# Side-chain swaps in a minibinder against a PqqD family chaperone

Target, a PqqD family peptide modification chaperone from an unclassified Mesorhizobium: MTAYLFNADKFAFEVFADEIVVLDITEGTYFALGGWVVEIWPALAARQPVELIADAISQRYGVSGGTIADELSGLVAKLKDEAILRDAEPTDEGMVLAGATGDFRPLSFEKHVDMQDLLTLDPIHDVDPQKGWPSY

Starting minibinder, 92 residues: SIEKIFEAIEELIAEVKSIGDEGLQQKIILFYIKLKRIERKIKEESPEFNRENLEALERYLDYLEEIIENHPISGIRDILQKIKDLFREALR

The predicted pose of the binder on its target:
């Protein structure tokens, strides 16, 4: 079975009600992942077999397993291209998915570069070598 | 105003960076990004729908508060409380 692992060395993520936001820690690029990925992201990011994820979603929504597998494969390809996921050994641990979040929504993938300045904020921009450094 | 909220979150990001808590900094940046995405939707959608999105973000602030509630530096807690108060003003 095929599994992946989130690249925590380079990215951080947060799960919101309607999307996953992934941040490139070093470059400030961010990604928004939408659709049913919200329900399965913790499993996908933590070595749960993609075949079991696809089966569970197919059963949940009554959508063909082939359609679900194709959508997931497409998203994973984009996530691997960005190095957000890497190949990993599947875990033997039981799979836990989030509950349904509403109607079935197709997967989506967005890449954005307009928040890069947030990583360069200098909290001590008033500290000048000539003025000295605050100790707090 | 929502502009004041973004300024306060930027202040929080900078303060957390100065103490070296990279994990908390990343979470606050992710929250900032989500709020910016909601702001863009407000410009495109009805006020009633946008209010529901802001209320959802208030629940995410409660999550962040739980993470940093016992943080040893009171300045971080004070900035987070300022952000929560500004959200309450924005919701009414």
């Amino acid at each position: 079975m095929t599994a992946y692992l989130f690249n925590a060395d380079k990215f951080a993520f947060e799960v919101f009600a309607d999307e996953i936001v992934v941040l490139d820690i070093t470059e400030g690029t961010y990604f928004a992942l939408g659709g049913w990925v919200v329900e399965i992201w913790p499993a996908l990011a933590a070595r749960q077999p993609v075949e079991l994820i696809a089966d569970a979603i197919s059963q949940r929504y009554g959508v063909s397993g082939g359609t679900i597998a194709d959508e997931l494969s497409g998203l994973v390809a984009k996530l691997k291209d960005e190095a957000i996921l890497r190949d990993a050994e599947p875990t033997d641990e039981g799979m836990v998915l989030a509950g349904a979040t509403g109607d079935f929504r197709p997967l989506s993938f967005e890449k954005h570069v307009d928040m890069q300045d947030l990583l360069t904020l200098d909290p001590i921009h008033d500290v000048d070598p000539q003025k000295g450094w605050p100790s707090y | 105003s929502i502009e004041k909220i973004f300024e306060a979150i930027e202040e929080l990001i900078a303060e957390v960076k100065s103490i070296g808590d990279e994990g908390l900094q990343q979470k606050i940046i992710l929250f900032y990004i989500k709020l910016k995405r909601i702001e863009r939707k407000i410009k495109e959608e009805s006020p009633e729908f946008n209010r529901e999105n802001l209320e959802a973000l208030e629940r995410y602030l409660d999550y962040l508060e739980e993470i940093i509630e016992n943080h040893p530096i009171s300045g971080i807690r004070d900035i987070l409380q300022k952000i929560k108060d500004l959200f309450r003003e924005a919701l009414r």

The target site combines hydrophobic strand residues (Ala12, Phe16, Val21, Leu23, Tyr30), a hydrophobic loop and helix segment (Met115, Leu118, Leu119, Leu121) and acidic side chains (Glu14, Asp18, Glu19, Glu110, Asp114). The starting binder lays helix 2 across this surface, with helix 1 beside target Leu121 and Pro123. All structures and outcomes here are computed predictions, not measurements.

## K17L, Q26N, L30I and K41M

Compared with the starting design, the mutant carrying K17L, Q26N, L30I and K41M is predicted to bind worse. Binder Ile30 keeps the contacts of Leu30 and adds target Phe16, while Asn26 trades target Ile25 for Leu23. Binder Leu17 cannot make the lysine's hydrogen bond to the target Leu121 backbone. The pose shifts and helix 1 loses its packing there, which may contribute to the decline.

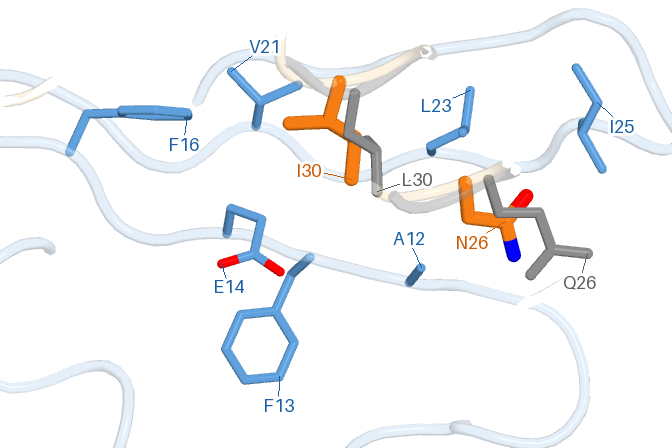
L30I and Q26N near target Ala12, Phe16, Leu23 and Ile25, with old side chains gray, new ones orange and target residues blue. In every panel, a dashed line is a polar contact in that particular model; a bond that most other predictions lack is treated as absent in the text.

## K34L and R37K

If K34L and R37K are introduced, binding is expected to weaken greatly. Originally, binder Lys34 forms salt bridges with target Asp18 and Glu19, and binder Arg37 with target Glu19 and Glu110. The mutant cannot be placed reliably. Removing one charge and shortening the other side chain plausibly spoils the match to this acidic patch.

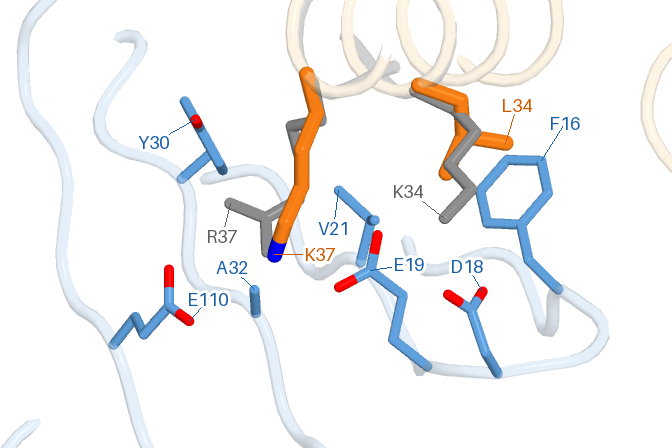
K34L and R37K, overlaid on the earlier pose, with target Asp18, Glu19 and Glu110.

## L30R and I33N

The binder is modified through L30R and I33N, and its predicted affinity falls steeply. Binder Leu30 and Ile33 had covered a largely hydrophobic surface that includes target Val21, Leu23, Tyr30 and Met115. No dependable pose emerges, probably because burying charged or polar groups there costs them their hydration.

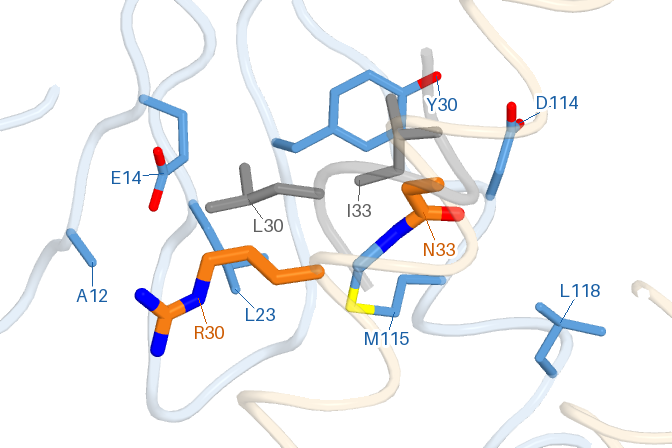
L30R and I33N with target Ala12, Leu23, Tyr30 and Met115.

## Q26M, L30W, K36F and Y60N

With Q26M, L30W, K36F and Y60N in place, the binder is predicted to underperform the starting design. Its Trp30 meets the same target residues as Leu30, Met26 trades target Ala12 for Leu23, and Phe36 adds target Tyr30. However, the pose shifts and binder Ile29 leaves target Leu23. The larger side chains may displace the helix instead of improving its fit.

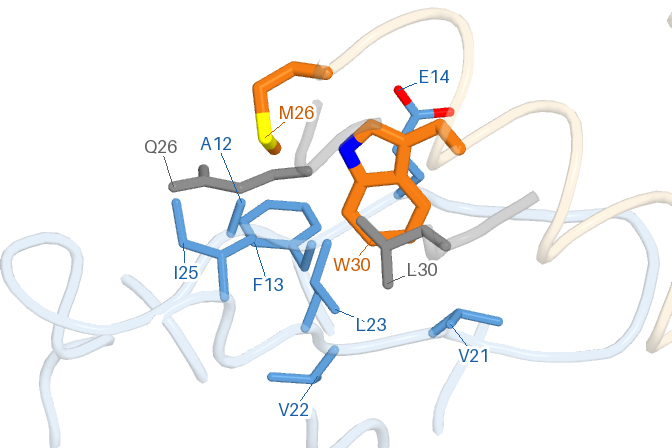
L30W and Q26M with target Ala12, Val21, Leu23 and Ile25.

## K17R and I29V

The mutant with K17R and I29V is computed to be about equivalent to the starting design, which is retained. Binder Arg17 preserves the backbone hydrogen bond to target Leu121 and also rests against that residue. This may offset lost packing, as the shorter Val29 no longer reaches target Leu118, and binder Glu10 and Ile13 leave target Leu121.

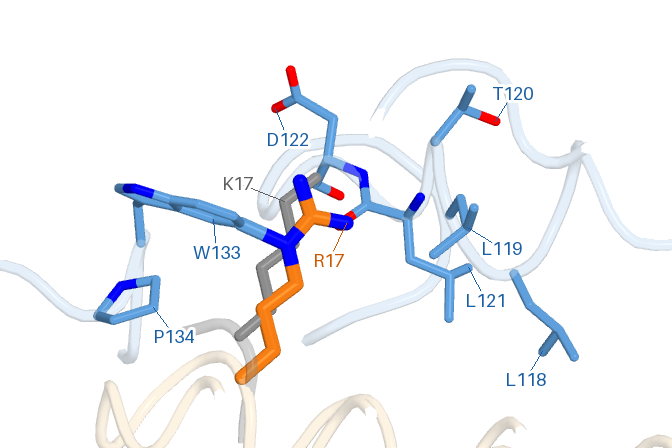
K17R with target Leu118, Thr120 and Leu121.

## Y32F, F49E, E69K and I83A

If Y32F, F49E, E69K and I83A are introduced, predicted binding improves, making this the best design so far. Lacking the tyrosine hydroxyl, binder residue 32 moves from target Met115 and Leu118 to Leu119. The pose shifts, bringing binder Phe31 against target Glu14 and Phe16. Phenylalanine may better suit its nonpolar surroundings, but the other swaps, though without stable target contacts, could also contribute. All four are carried forward.

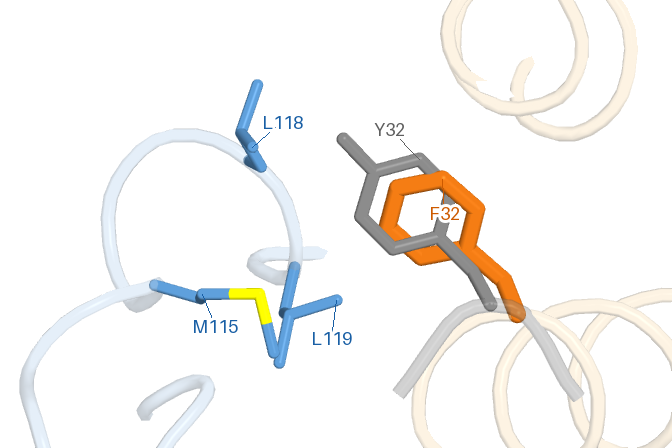
Y32F with target Met115, Leu118 and Leu119.

## S18K and F31Y

The binder is next altered through S18K and F31Y, and its predicted affinity rises. Binder Tyr31 lies against target Glu14 and Phe16 just as Phe31 did, and position 18 has no lasting contact either way. The contacts do not explain the gain, although extra positive charge could suit an acidic site. Both swaps join the best design so far.

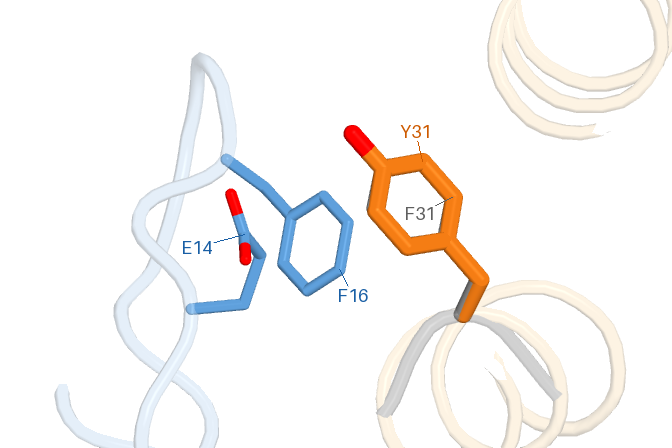
F31Y with target Glu14 and Phe16.

## E3D, Q26T, I29M and Y31L

With E3D, Q26T, I29M and Y31L in place, modelled binding falls far short of the best design so far. The binder sits differently: its residue 26 moves from target Ala12 and Ile25 to Tyr30, residue 29 from target Leu23 to Phe16 and Glu19, and residue 31 from target Glu14 and Phe16 to Leu118. Together, the replaced helix 2 side chains probably help set the orientation.

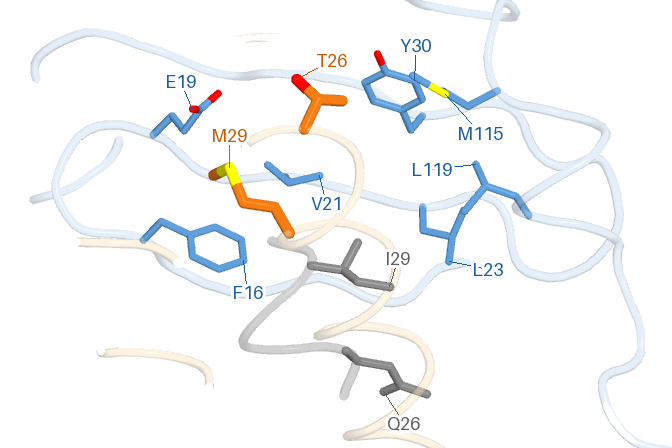
I29M and Q26T with target Phe16, Glu19, Leu23 and Tyr30.

## K27H, F32Y, R37K and Y60D

Against the best design so far, the mutant bearing K27H, F32Y, R37K and Y60D is predicted to be much worse. Binder His27 replaces a salt bridge to target Glu14 with a hydrogen bond, and binder Lys37 keeps target Glu19 but loses Glu110. In the shifted pose, binder residue 32 trades target Leu119 for Leu118, and Asp60 lacks the tyrosine's hydrogen bond to the target Ala17 backbone. Poorer charge pairing is one likely cause.

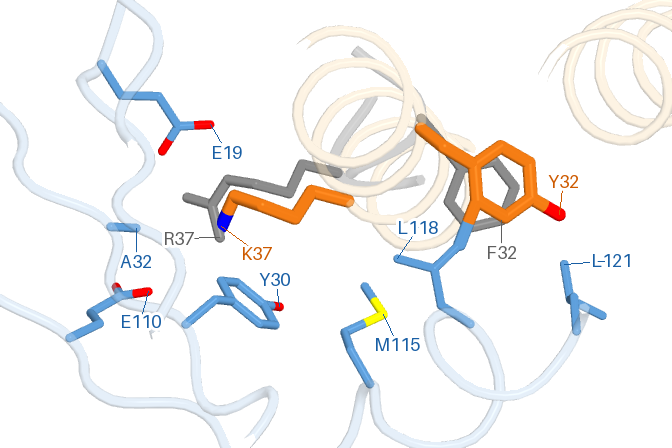
R37K and F32Y with target Glu19, Tyr30, Glu110 and Leu118.

## Q26K, L30N, F32L and I33H

If Q26K, L30N, F32L and I33H are made, binding is expected to weaken sharply. The mutant's placement is too uncertain to assign contacts. As with L30R and I33N, polar groups replace binder Leu30 and Ile33, which had both rested on target Val21. This again suggests that the centre of the interface needs nonpolar side chains.

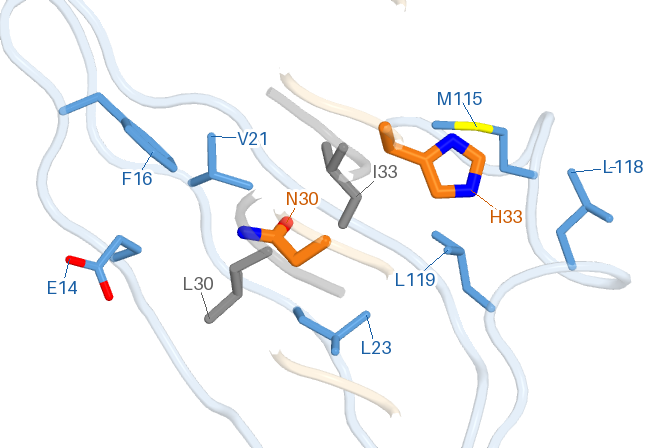
L30N and I33H, overlaid on the earlier pose, with target Val21, Leu23 and Met115.

## R40K and R88E

The binder is changed through R40K and R88E, and its predicted affinity holds steady. Binder residue 40 loses its salt bridge to target Asp114, and residue 88 stays out of contact. New hydrogen bonds, from binder Arg37 to target His112 and binder Lys17 to the target Leu118 backbone, may compensate. Neither swap is kept.

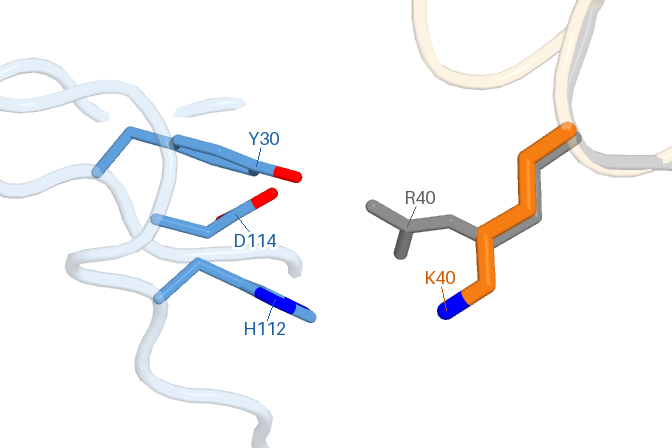
R40K with target Tyr30, His112 and Asp114.

## K36R and N70A

With K36R and N70A in place, the binder is predicted to underperform the best design so far. Binder Arg36 leans on target Met115 as the lysine did, and loop position 70 has no stable partner on the target. The contacts leave this decline unexplained.

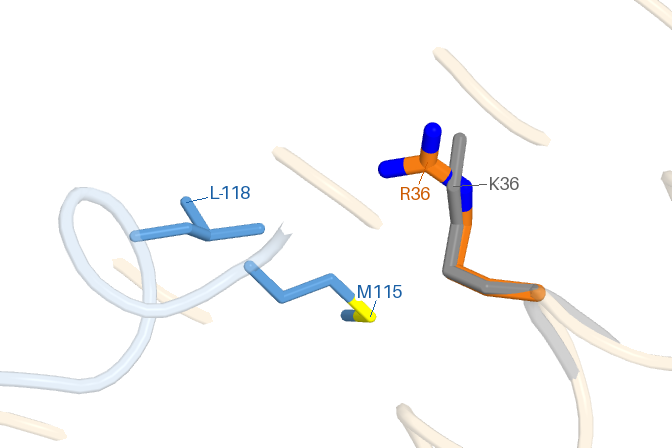
K36R with target Met115 and Leu118.

## R37A and R40M

Relative to the best design so far, the mutant with R37A and R40M is computed to bind far worse. Neither new side chain can replace the arginines' salt bridges to target Glu19, Glu110 and Asp114, and no trustworthy pose results. Because losing the Asp114 bridge was tolerated with R40K, binder Arg37 seems the greater loss, although that earlier swap preserved the charge at position 40.

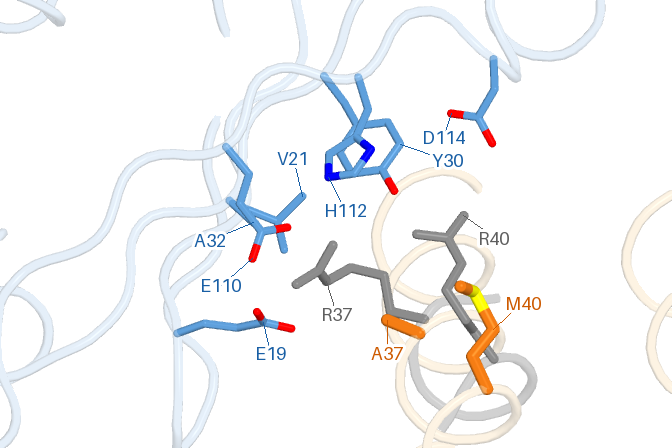
R37A and R40M, overlaid on the earlier pose, with target Glu19, Glu110 and Asp114.

## A14R, Q26I, R40K and Y60I

If A14R, Q26I, R40K and Y60I are introduced, predicted binding weakens. Binder Ile60 loses the tyrosine's hold on target Phe16 and the Ala17 backbone. Binder Ile26 keeps target Ile25 but not Ala12, Lys40 releases target Asp114, and Arg14 only grazes target Leu118. New hydrogen bonds elsewhere apparently fail to offset these losses and the reduced packing of binder Leu30 and Ile33.

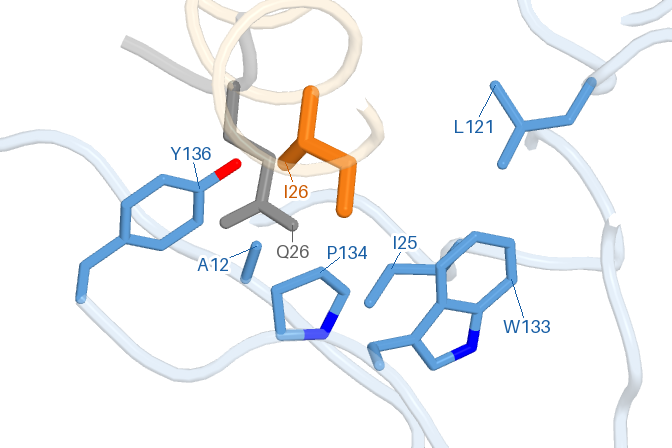
Q26I with target Ala12 and Ile25.

## K36R and G75I

The binder is modified through K36R and G75I, and its modelled affinity falls. Binder residue 36 still touches target Met115, and position 75 makes no lasting contact, so the contacts offer no clear cause. A second decline involving K36R suggests that arginine fits here less well than lysine, though neither mutant isolates it.

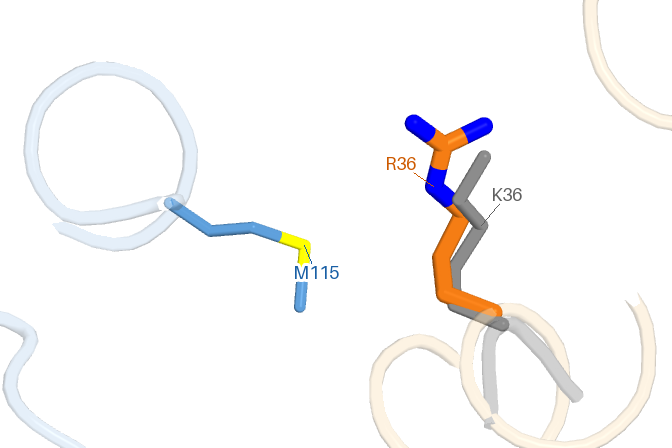
K36R with target Met115.

## A8V and A14R

With A8V and A14R in place, the binder roughly matches the best design so far in predicted binding. Neither helix 1 position holds a stable target contact before or after, which may be why larger side chains are tolerated. The swaps are not carried forward.

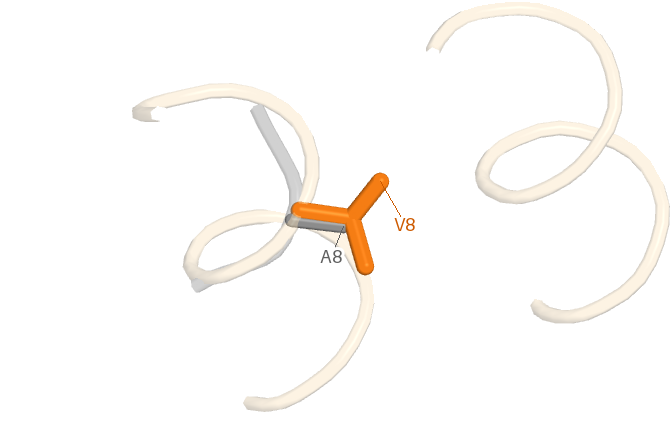
A8V, with no target residue near enough to be drawn.

## K17Y, Y31E, K34R and R40K

Set against the best design so far, the mutant with K17Y, Y31E, K34R and R40K is predicted to bind much more weakly. Binder Arg34 keeps the salt bridges to target Asp18 and Glu19, but binder Glu31 puts a negative charge beside target Glu14. The pose shifts, with binder Tyr17 reaching target Ile124 and residue 40 leaving target Asp114. Repulsion between the glutamates is a plausible contributor.

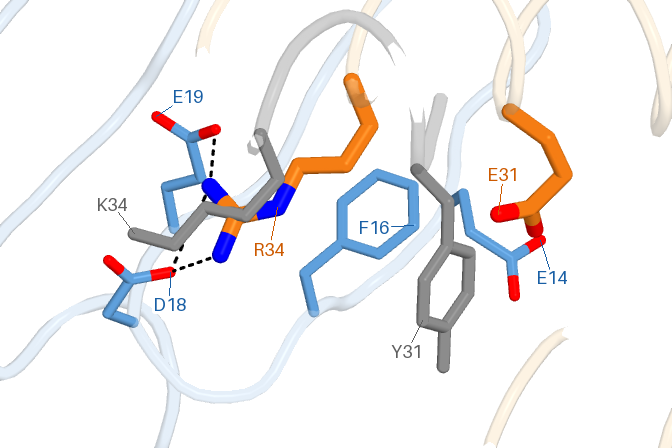
K34R and Y31E with target Glu14, Phe16, Asp18 and Glu19.

## I19V and N70A

If I19V and N70A are introduced, binding is expected to stay about the same, and neither is kept. Both binder positions lie in loops, without persistent target contacts before or after. Tolerance of N70A here supports the inference that K36R caused the decline when those swaps were paired.

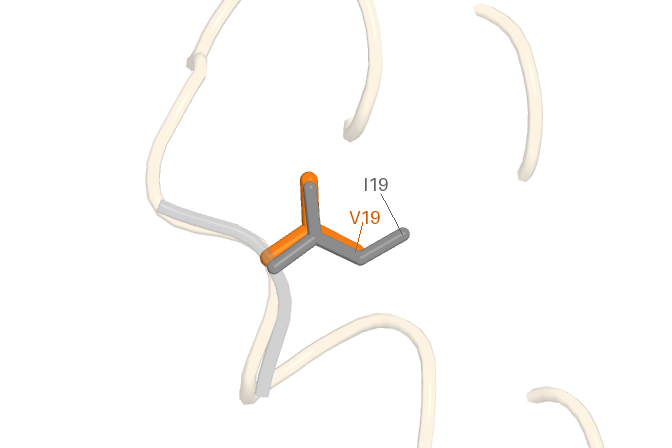
I19V, with no target residue close enough to show.

## I33L, K34I, K36M and Y60W

The binder is altered through I33L, K34I, K36M and Y60W, and its predicted affinity drops sharply. No reliable pose is found. Binder Ile34 cannot pair with target Asp18 and Glu19 as lysine did, echoing the mutant containing K34L. Reshaping the side chains that met target Phe16, Val21 and Met115 may also matter.

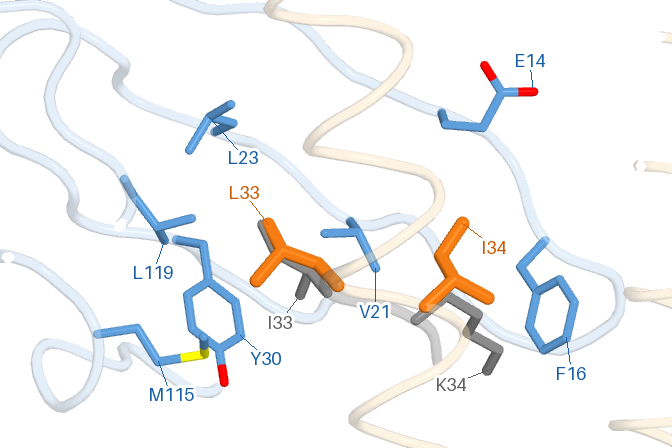
I33L and K34I with target Phe16, Val21, Tyr30 and Met115.

## The final design

The best design overall is the mutant obtained with S18K and F31Y, which also inherits Y32F, F49E, E69K and I83A. It is predicted to bind better than the start, and its interface is modelled with confidence.

Final sequence: SIEKIFEAIEELIAEVKKIGDEGLQQKIILYFIKLKRIERKIKEESPEENRENLEALERYLDYLEEIIKNHPISGIRDILQKAKDLFREALR

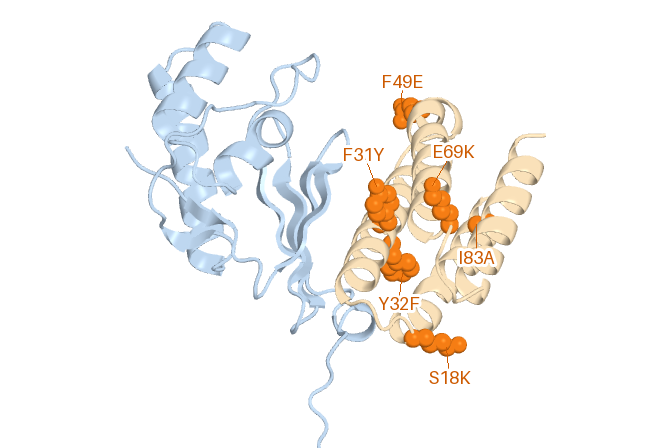
The final complex, with the target pale blue, the binder pale orange and side chains that differ from the start as orange spheres.

## What this target wants from a binder

The predictions favor a helix with a nonpolar centre and positively charged flanks. Binder Ile29, Leu30 and Ile33 cover target Val21, Leu23, Tyr30 and Met115, while binder Phe32 meets target Leu119. Binder Lys34 and Arg37 pair with the acidic patch of target Asp18, Glu19 and Glu110, and binder Lys27 and Lys41 add salt bridges to target Glu14 and Asp18.

At the edges, the favored binder has Gln26 against target Ala12 and Ile25, Lys36 against target Met115, and the aromatic Tyr31 and Tyr60 against target Phe16. The salt bridge from binder Arg40 appears dispensable.

Because the swaps come in groups, lessons about single positions remain inferences. On the binder, the predictions argue against polar residues at 30 and 33, loss of positive charge at 34, replacement of Arg37, an acid at 31 and, more tentatively, arginine at 36.